An isoleucine in one of the target's helices lay near the middle of this binding site, with a strand to one side and more helical surface to the other. The target was a DUF1257 domain-containing protein from Microcystis aeruginosa, and the binder was a nanobody of 118 residues. Every structure and binding outcome here came from computation, and none was measured.

The target sequence: MQNKRGGGGHFSVLRTKITDPEILVKSLQDLGIIVKREANVRGSNGQRVRVDIVAVLEGDYDLGWIRNTDGSFDLIVDILGVAKKHSQTELINSINAKYAVNKTLKEIKERGLN

The starting nanobody: QVQLQESGGGLVQAGGSLRLSCAASGYTFSILVMGWYRQAPGKEREFVAAIDRRGNTDYADSVKGRFTISRDNAKNTVYLQMNSLKPEDTAVYYCAAIVLTVKLPIYWGQGTQVTVSS

That isoleucine was the target's I79. Numbering runs sequentially along each chain, with no antibody scheme. Mutations always belong to the binder, and the residues they touch belong to the target. Each trial was compared with the parent sequence, the best design up to that point.

## Trial 1: D52G, T57W, I98V

In CDR2, D52 rested against the target's L80, which T57 only grazed. In CDR3, I98 met V82 and A83. The model suggested that mutating all three may render the binder far less potent than the parent sequence. No reliable complex emerged, so the cause stayed unclear.

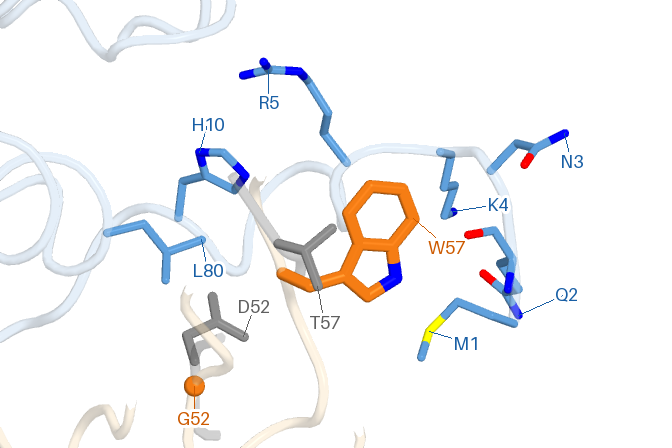
T57W and D52G near the target's H10, L80 and N-terminal residues, with old side chains gray, new ones orange and target residues blue. Only one of the repeated predictions is pictured each time, with dashes for its possible hydrogen bonds; some don't hold up in repeat predictions, and the text doesn't count them.

## Trial 2: D52N

Here the aspartate beside the target's L80 became an amide. According to the prediction, this probably impaired binding. N52 still touched L80, and the binder's Y37 gained a hydrogen bond to H86, while its L100 left I79. With the shape nearly preserved, the charge may have mattered, though D52 had shown no salt bridge.

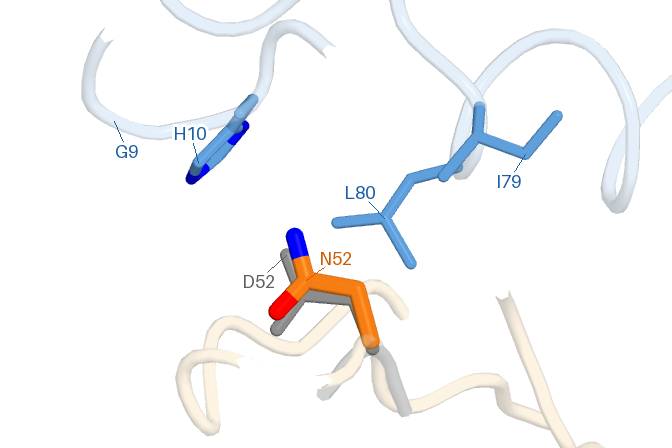
D52N with the target's G9, H10, I79 and L80.

## Trial 3: D52S

The same neighbor of the target's L80 was shortened to serine. For predicted binding, this was harmful. The variant could not be placed with confidence, but a second neutral replacement faring poorly hinted that the carboxylate was useful.

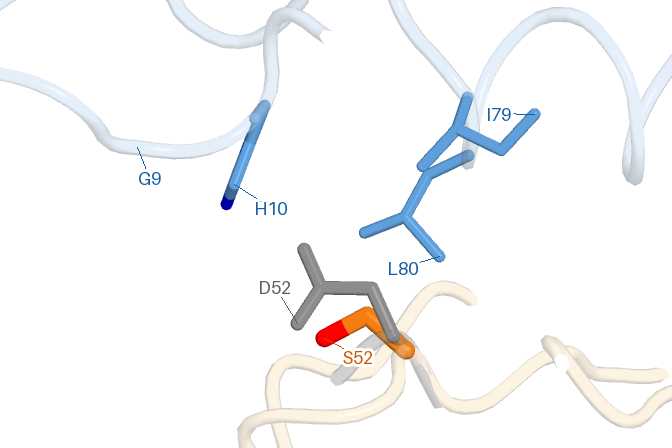
D52S beside the target's G9, H10, I79 and L80.

## Trial 4: D52S, L100N

That serine was paired with a mutation of CDR3's L100, which leaned on the target's I79. The computed comparison gave a large advantage to the parent sequence, and yielded no trustworthy structure. Since D52S alone had cost less, a polar amide beside hydrophobic surface plausibly added to the loss.

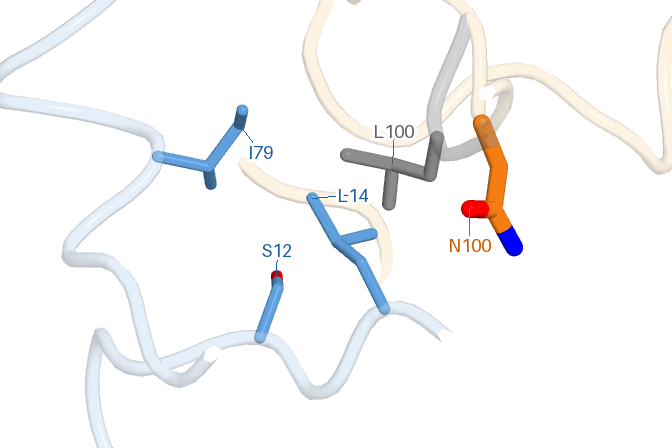
L100N with the target's S12, L14 and I79.

## Trial 5: N56G, L104D, I106V

N56 in CDR2 touched the target's H10. In CDR3, L104 sat among L14, I79 and T89, and I106 lay against H86 and T89. These mutations were predicted to leave the binder much less potent. The binding mode was uncertain. Burying an aspartate among nonpolar groups is usually costly, though it was not tested alone.

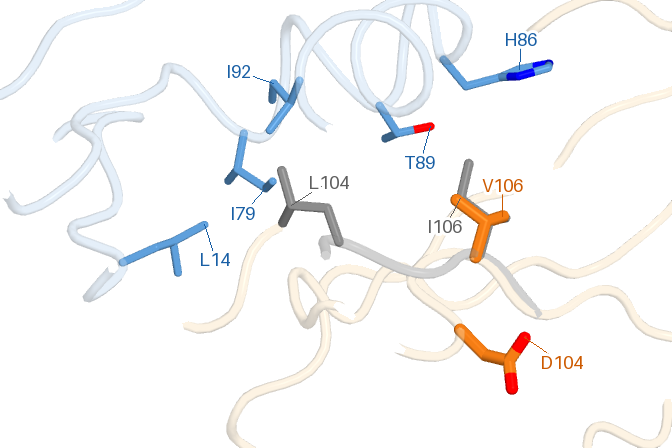
L104D and I106V, laid onto the earlier design's pose, with the target's L14, I79, H86, T89 and I92.

## Trial 6: L100A

The leucine against the target's I79 was cut back to alanine. In the model, this probably made no difference to binding. A100 only brushed L14 and I79, while the binder's L104 picked up V82. The leucine had apparently contributed little.

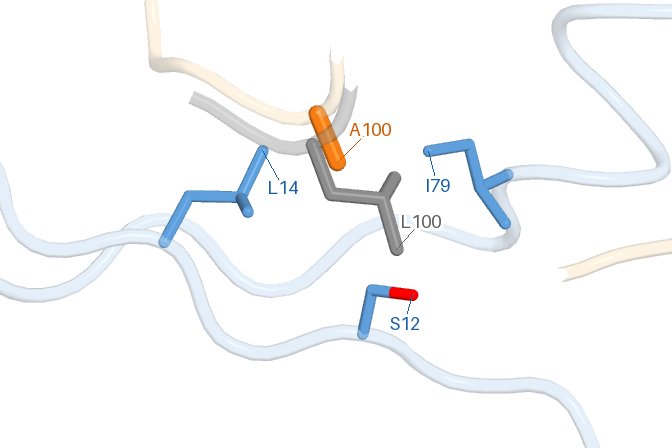
L100A near the target's S12, L14 and I79.

## Trial 7: V33A, K103V

V33 in CDR1 touched the target's I79, and K103 in CDR3 made a backbone hydrogen bond to N93. For predicted binding, the pair was inconsequential. A33 still reached I79, and V103 lay against N93 without the hydrogen bond. Neither original side chain seemed essential, and the starting design remained the parent sequence.

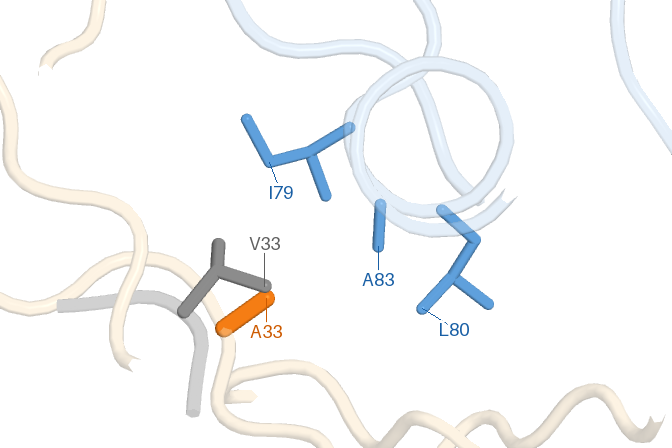
V33A with the target's I79, L80 and A83.

## Trial 8: L32E, K103F, L104M

L32 in CDR1 had no steady partner, K103 bonded through its backbone to the target's N93, and L104 met L14, I79 and T89. Against the parent sequence, the predicted advantage went to the variant, and all three mutations were carried forward.

E32 hydrogen-bonded to S12 and touched I79. F103 kept the backbone bond and also lay against N93. M104 gave up L14 but reached V82 and I92 alongside I79 and T89. Flexible methionine may have fitted that hollow better, but the credit belonged to the set.

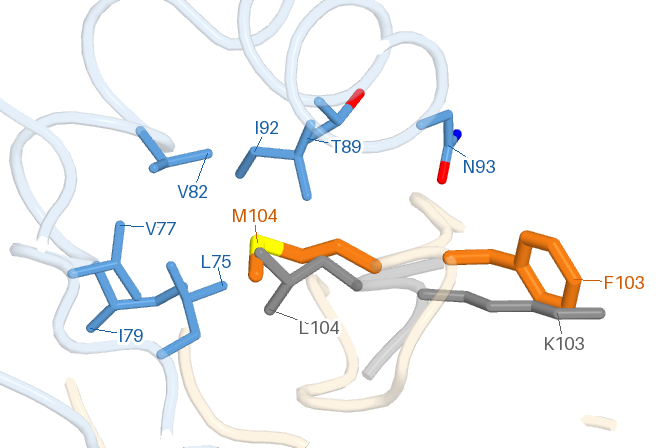
L104M and K103F with target residues including I79, V82, T89, I92 and N93.

## Trial 9: D52E, R54N, I106S

D52 adjoined the target's L80, its CDR2 neighbor R54 hydrogen-bonded to the backbone of G9 and F11, and I106 covered H86 and T89. The prediction was that these mutations may render the binder far less potent. No dependable complex was obtained. Keeping the charge at 52 was not enough when arginine's reach and isoleucine's bulk were also removed.

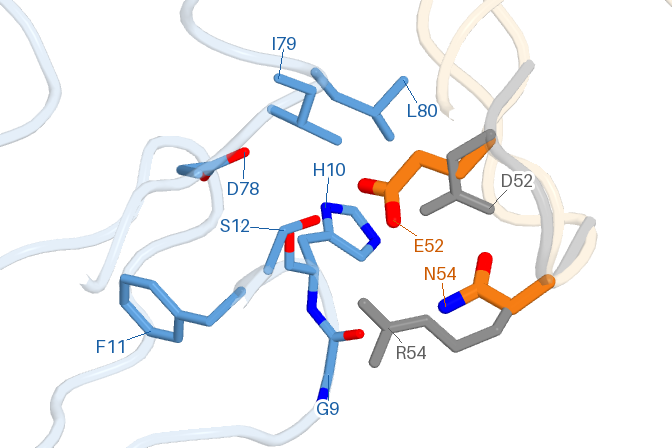
D52E and R54N, laid onto the earlier design's pose, near the target's G9 to S12 and D78 to L80.

## Trial 10: V33A, P105L

V33 now touched the target's I79 and L80, while P105 in CDR3 had no steady contact. By the computation, this pair probably improved binding, and both mutations entered the parent sequence.

A33 kept only I79, and L105 found no stable partner either. Elsewhere, the binder's E32 traded its S12 hydrogen bond for contact with L14, Y37 bonded to H86, and F103 lost its backbone bond to N93. Replacing proline might have let CDR3 settle differently, but the contacts offered no clear explanation.

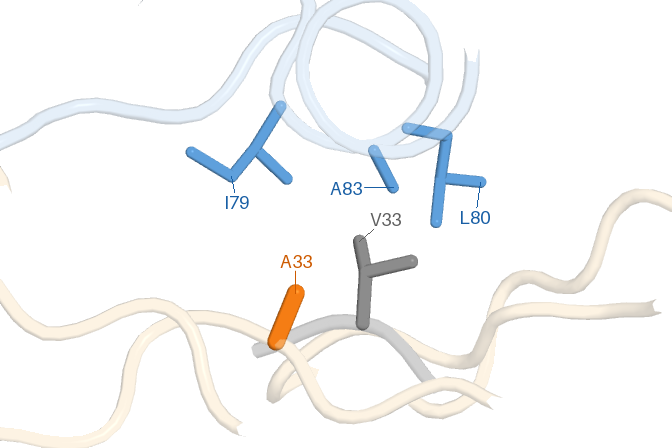
V33A next to the target's I79, L80 and A83.

## Trial 11: A50Y, V102S

A50 in CDR2 just skimmed the target's L80 and A83. V102 in CDR3 touched K17 and made a backbone hydrogen bond to N96. For modelled binding, the pair was very harmful.

Y50 met I79, L80 and A83 and hydrogen-bonded to the backbone of L80, while S102 kept its bond but lost K17. The binder's E32, A33 and F103 each lost contact too. The ring may have wedged the surfaces apart, so a residue gaining contacts need not mean a better interface.

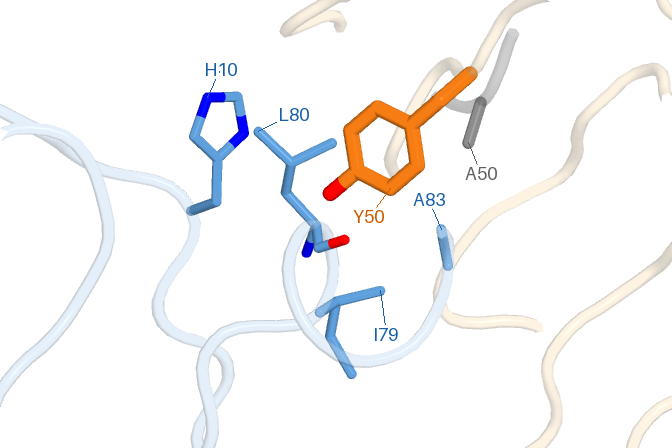
A50Y with the target's H10, I79, L80 and A83.

## Trial 12: N56W, T57I, M104Y

N56 and T57 lay at the fringe of the target's L80, with N56 also near G9. M104 nestled among I79, T89 and I92, its backbone bonded to N93. The predicted comparison strongly favored the parent sequence.

W56 reached H10, I57 stayed peripheral and Y104 added V82. However, the binder shifted, and its Y37 lost the hydrogen bond to H86. The added aromatic bulk may have been too much for the original fit.

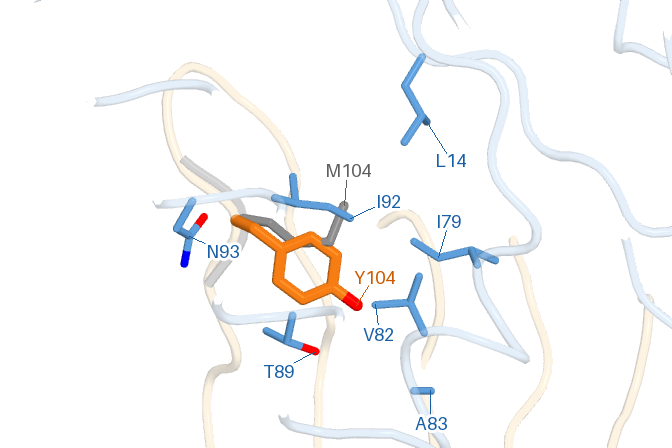
M104Y among target residues including I79, V82, T89, I92 and N93.

## Trial 13: E32A, M104L

E32 lay across the target's L14 and I79, and M104 met I79, T89 and I92. Mutating both was predicted to make the binder less potent. A32 lost L14, while the restored leucine exchanged I79 for V82. Both replacements were shorter and may have covered this patch less well.

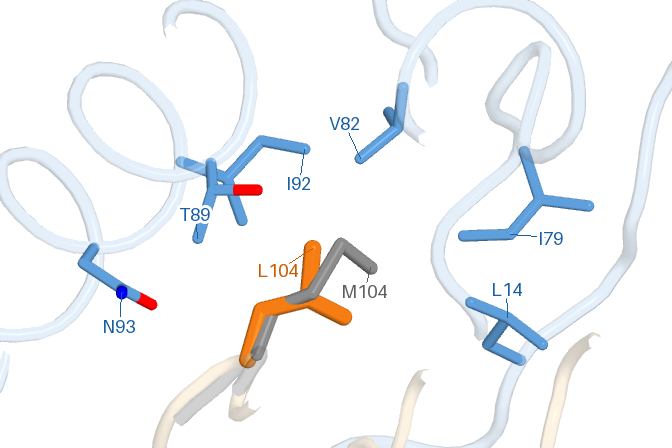
M104L with the target's L14, I79, V82, T89, I92 and N93.

## Trial 14: E32Y, D52V, L100P

E32 touched the target's L14 and I79, D52 touched L80, and L100 now rested on L14. In the prediction, this set probably impaired binding severely. Y32 kept only L14, V52 added I79, and P100 stayed on L14, while the binder's F103 lost N96 and A97. Proline may have distorted CDR3, and the aspartate was gone again.

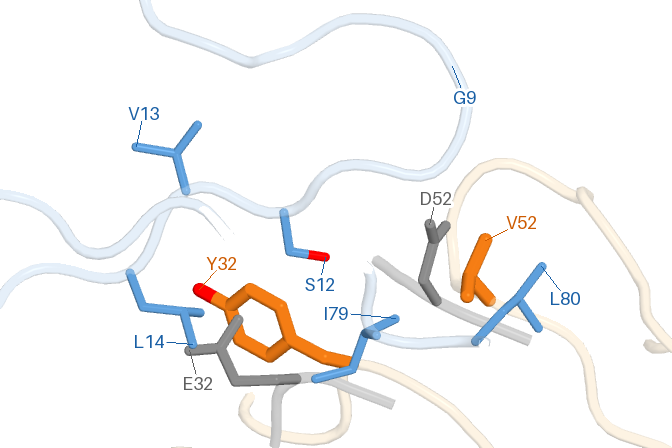
E32Y and D52V near target residues including L14, I79 and L80.

## Trial 15: L100V

The leucine on the target's L14 alone became valine. For computed binding, this was harmful. V100 still touched L14, but the binder moved, its A33 leaving I79 and its Y37 losing the bond to H86. Alanine had been tolerated in an earlier parent sequence, so branching near the backbone seemed a likelier cause than lost size.

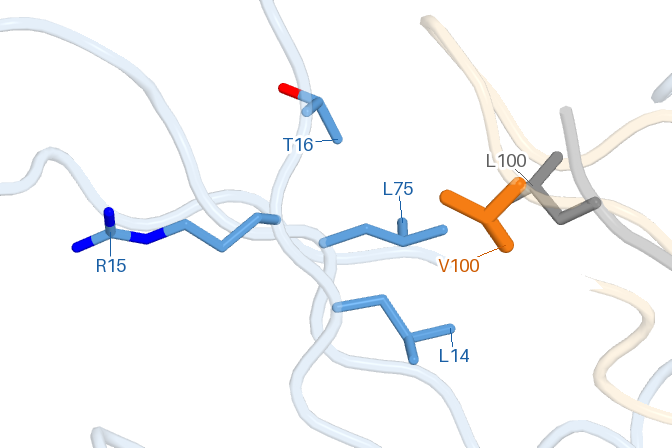
L100V with the target's L14, R15, T16 and L75.

## Trial 16: F103Y

F103, lying along the target's N93, N96 and A97, received a hydroxyl. The predicted result against the parent sequence was a tie, and phenylalanine stayed. Y103 kept the same partners, suggesting that the ring made the contact and the hydroxyl added little.

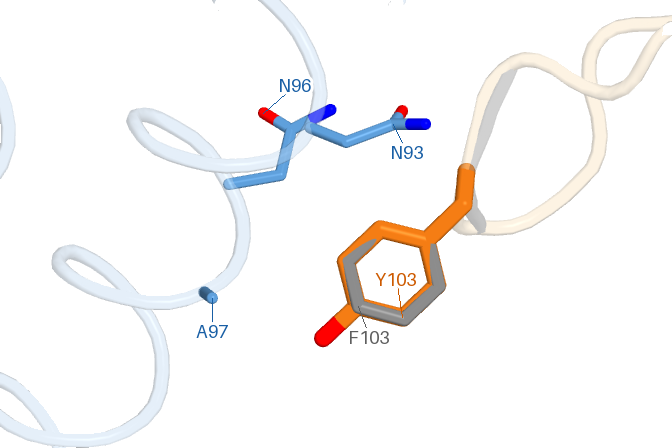
F103Y against the target's N93, N96 and A97.

## Trial 17: L100F

The leucine touching the target's L14 became an aromatic residue. The model indicated that this may render the binder more potent, and the mutation was carried forward.

F100 kept L14 and extended to T16 and L75, while the binder's R54 gained a hydrogen bond to the backbone of G7. The ring probably covered largely nonpolar surface beyond the reach of leucine, valine or alanine. This gain could be assigned to a single mutation.

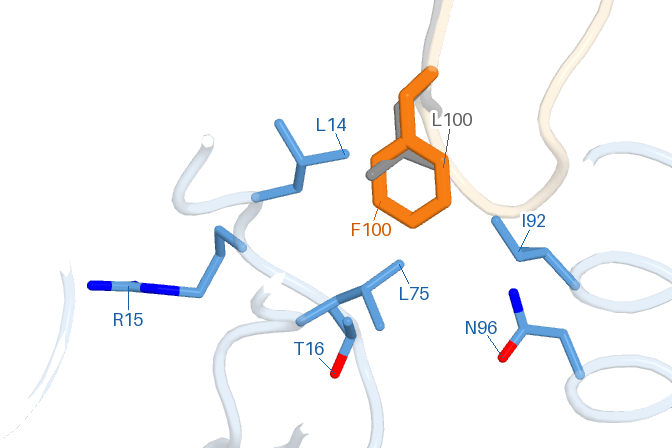
L100F with target residues including L14, T16 and L75.

## Trial 18: E32W, M104S

E32 met the target's L14 and I79, and M104 filled the space among I79, T89 and I92. The computation suggested that this pair probably weakened binding greatly.

W32 retained both partners, but S104 kept only T89 and the backbone bond to N93. The binder's D52 and R54 also lost their hold on L80 and the glycine-rich loop. An emptied hydrophobic hollow was a plausible cause, though tryptophan could have contributed.

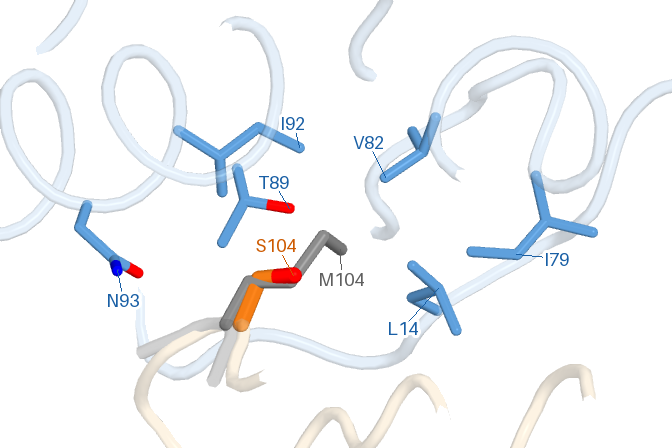
M104S with the target's L14, I79, V82, T89, I92 and N93.

## What the target wanted

The best design came from trial 17 and carried L32E, V33A, L100F, K103F, L104M and P105L. Its interface was confidently modelled, and its predicted binding was far better than the starting design's.

The final sequence: QVQLQESGGGLVQAGGSLRLSCAASGYTFSIEAMGWYRQAPGKEREFVAAIDRRGNTDYADSVKGRFTISRDNAKNTVYLQMNSLKPEDTAVYYCAAIVFTVFMLIYWGQGTQVTVSS

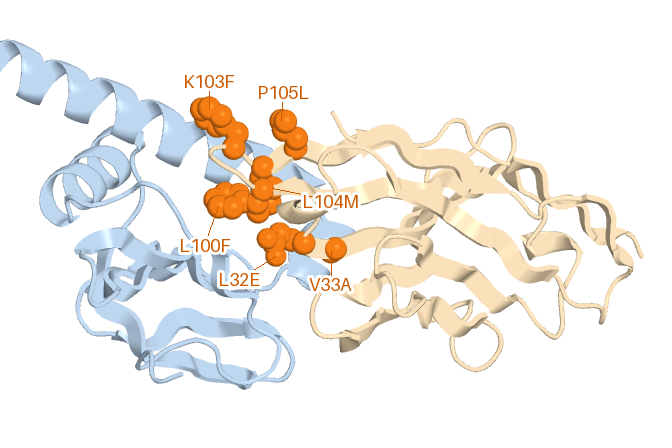
The whole final complex, with the target pale blue, the binder pale orange and side chains that differ from the start as orange spheres.

The predictions favored a largely hydrophobic CDR3. They preferred phenylalanine at 100 over the target's L14, T16 and L75, and accepted either phenylalanine or tyrosine at 103 along N93, N96 and A97. At 104 they pointed to a flexible nonpolar chain among I79, T89 and I92, although that position was never mutated alone. The binder's E32, A33 and I98 completed the cover around I79.

In CDR2 they favored aspartate at 52, in a design where R54 bonded to the backbone of the target's G7 and G9. Around this core, the binder's Y37, I106 and W108 enclosed the target's H86, F47 lay on A83 and K84, and D58 formed a salt bridge with K84.

The clearest things to avoid were asparagine or serine at 52 and valine at 100. With less certainty, since they came in combinations, the predictions also disfavored aspartate, serine or tyrosine at 104, proline or asparagine at 100, and bulky aromatic rings at 32, 50, 56 and 57.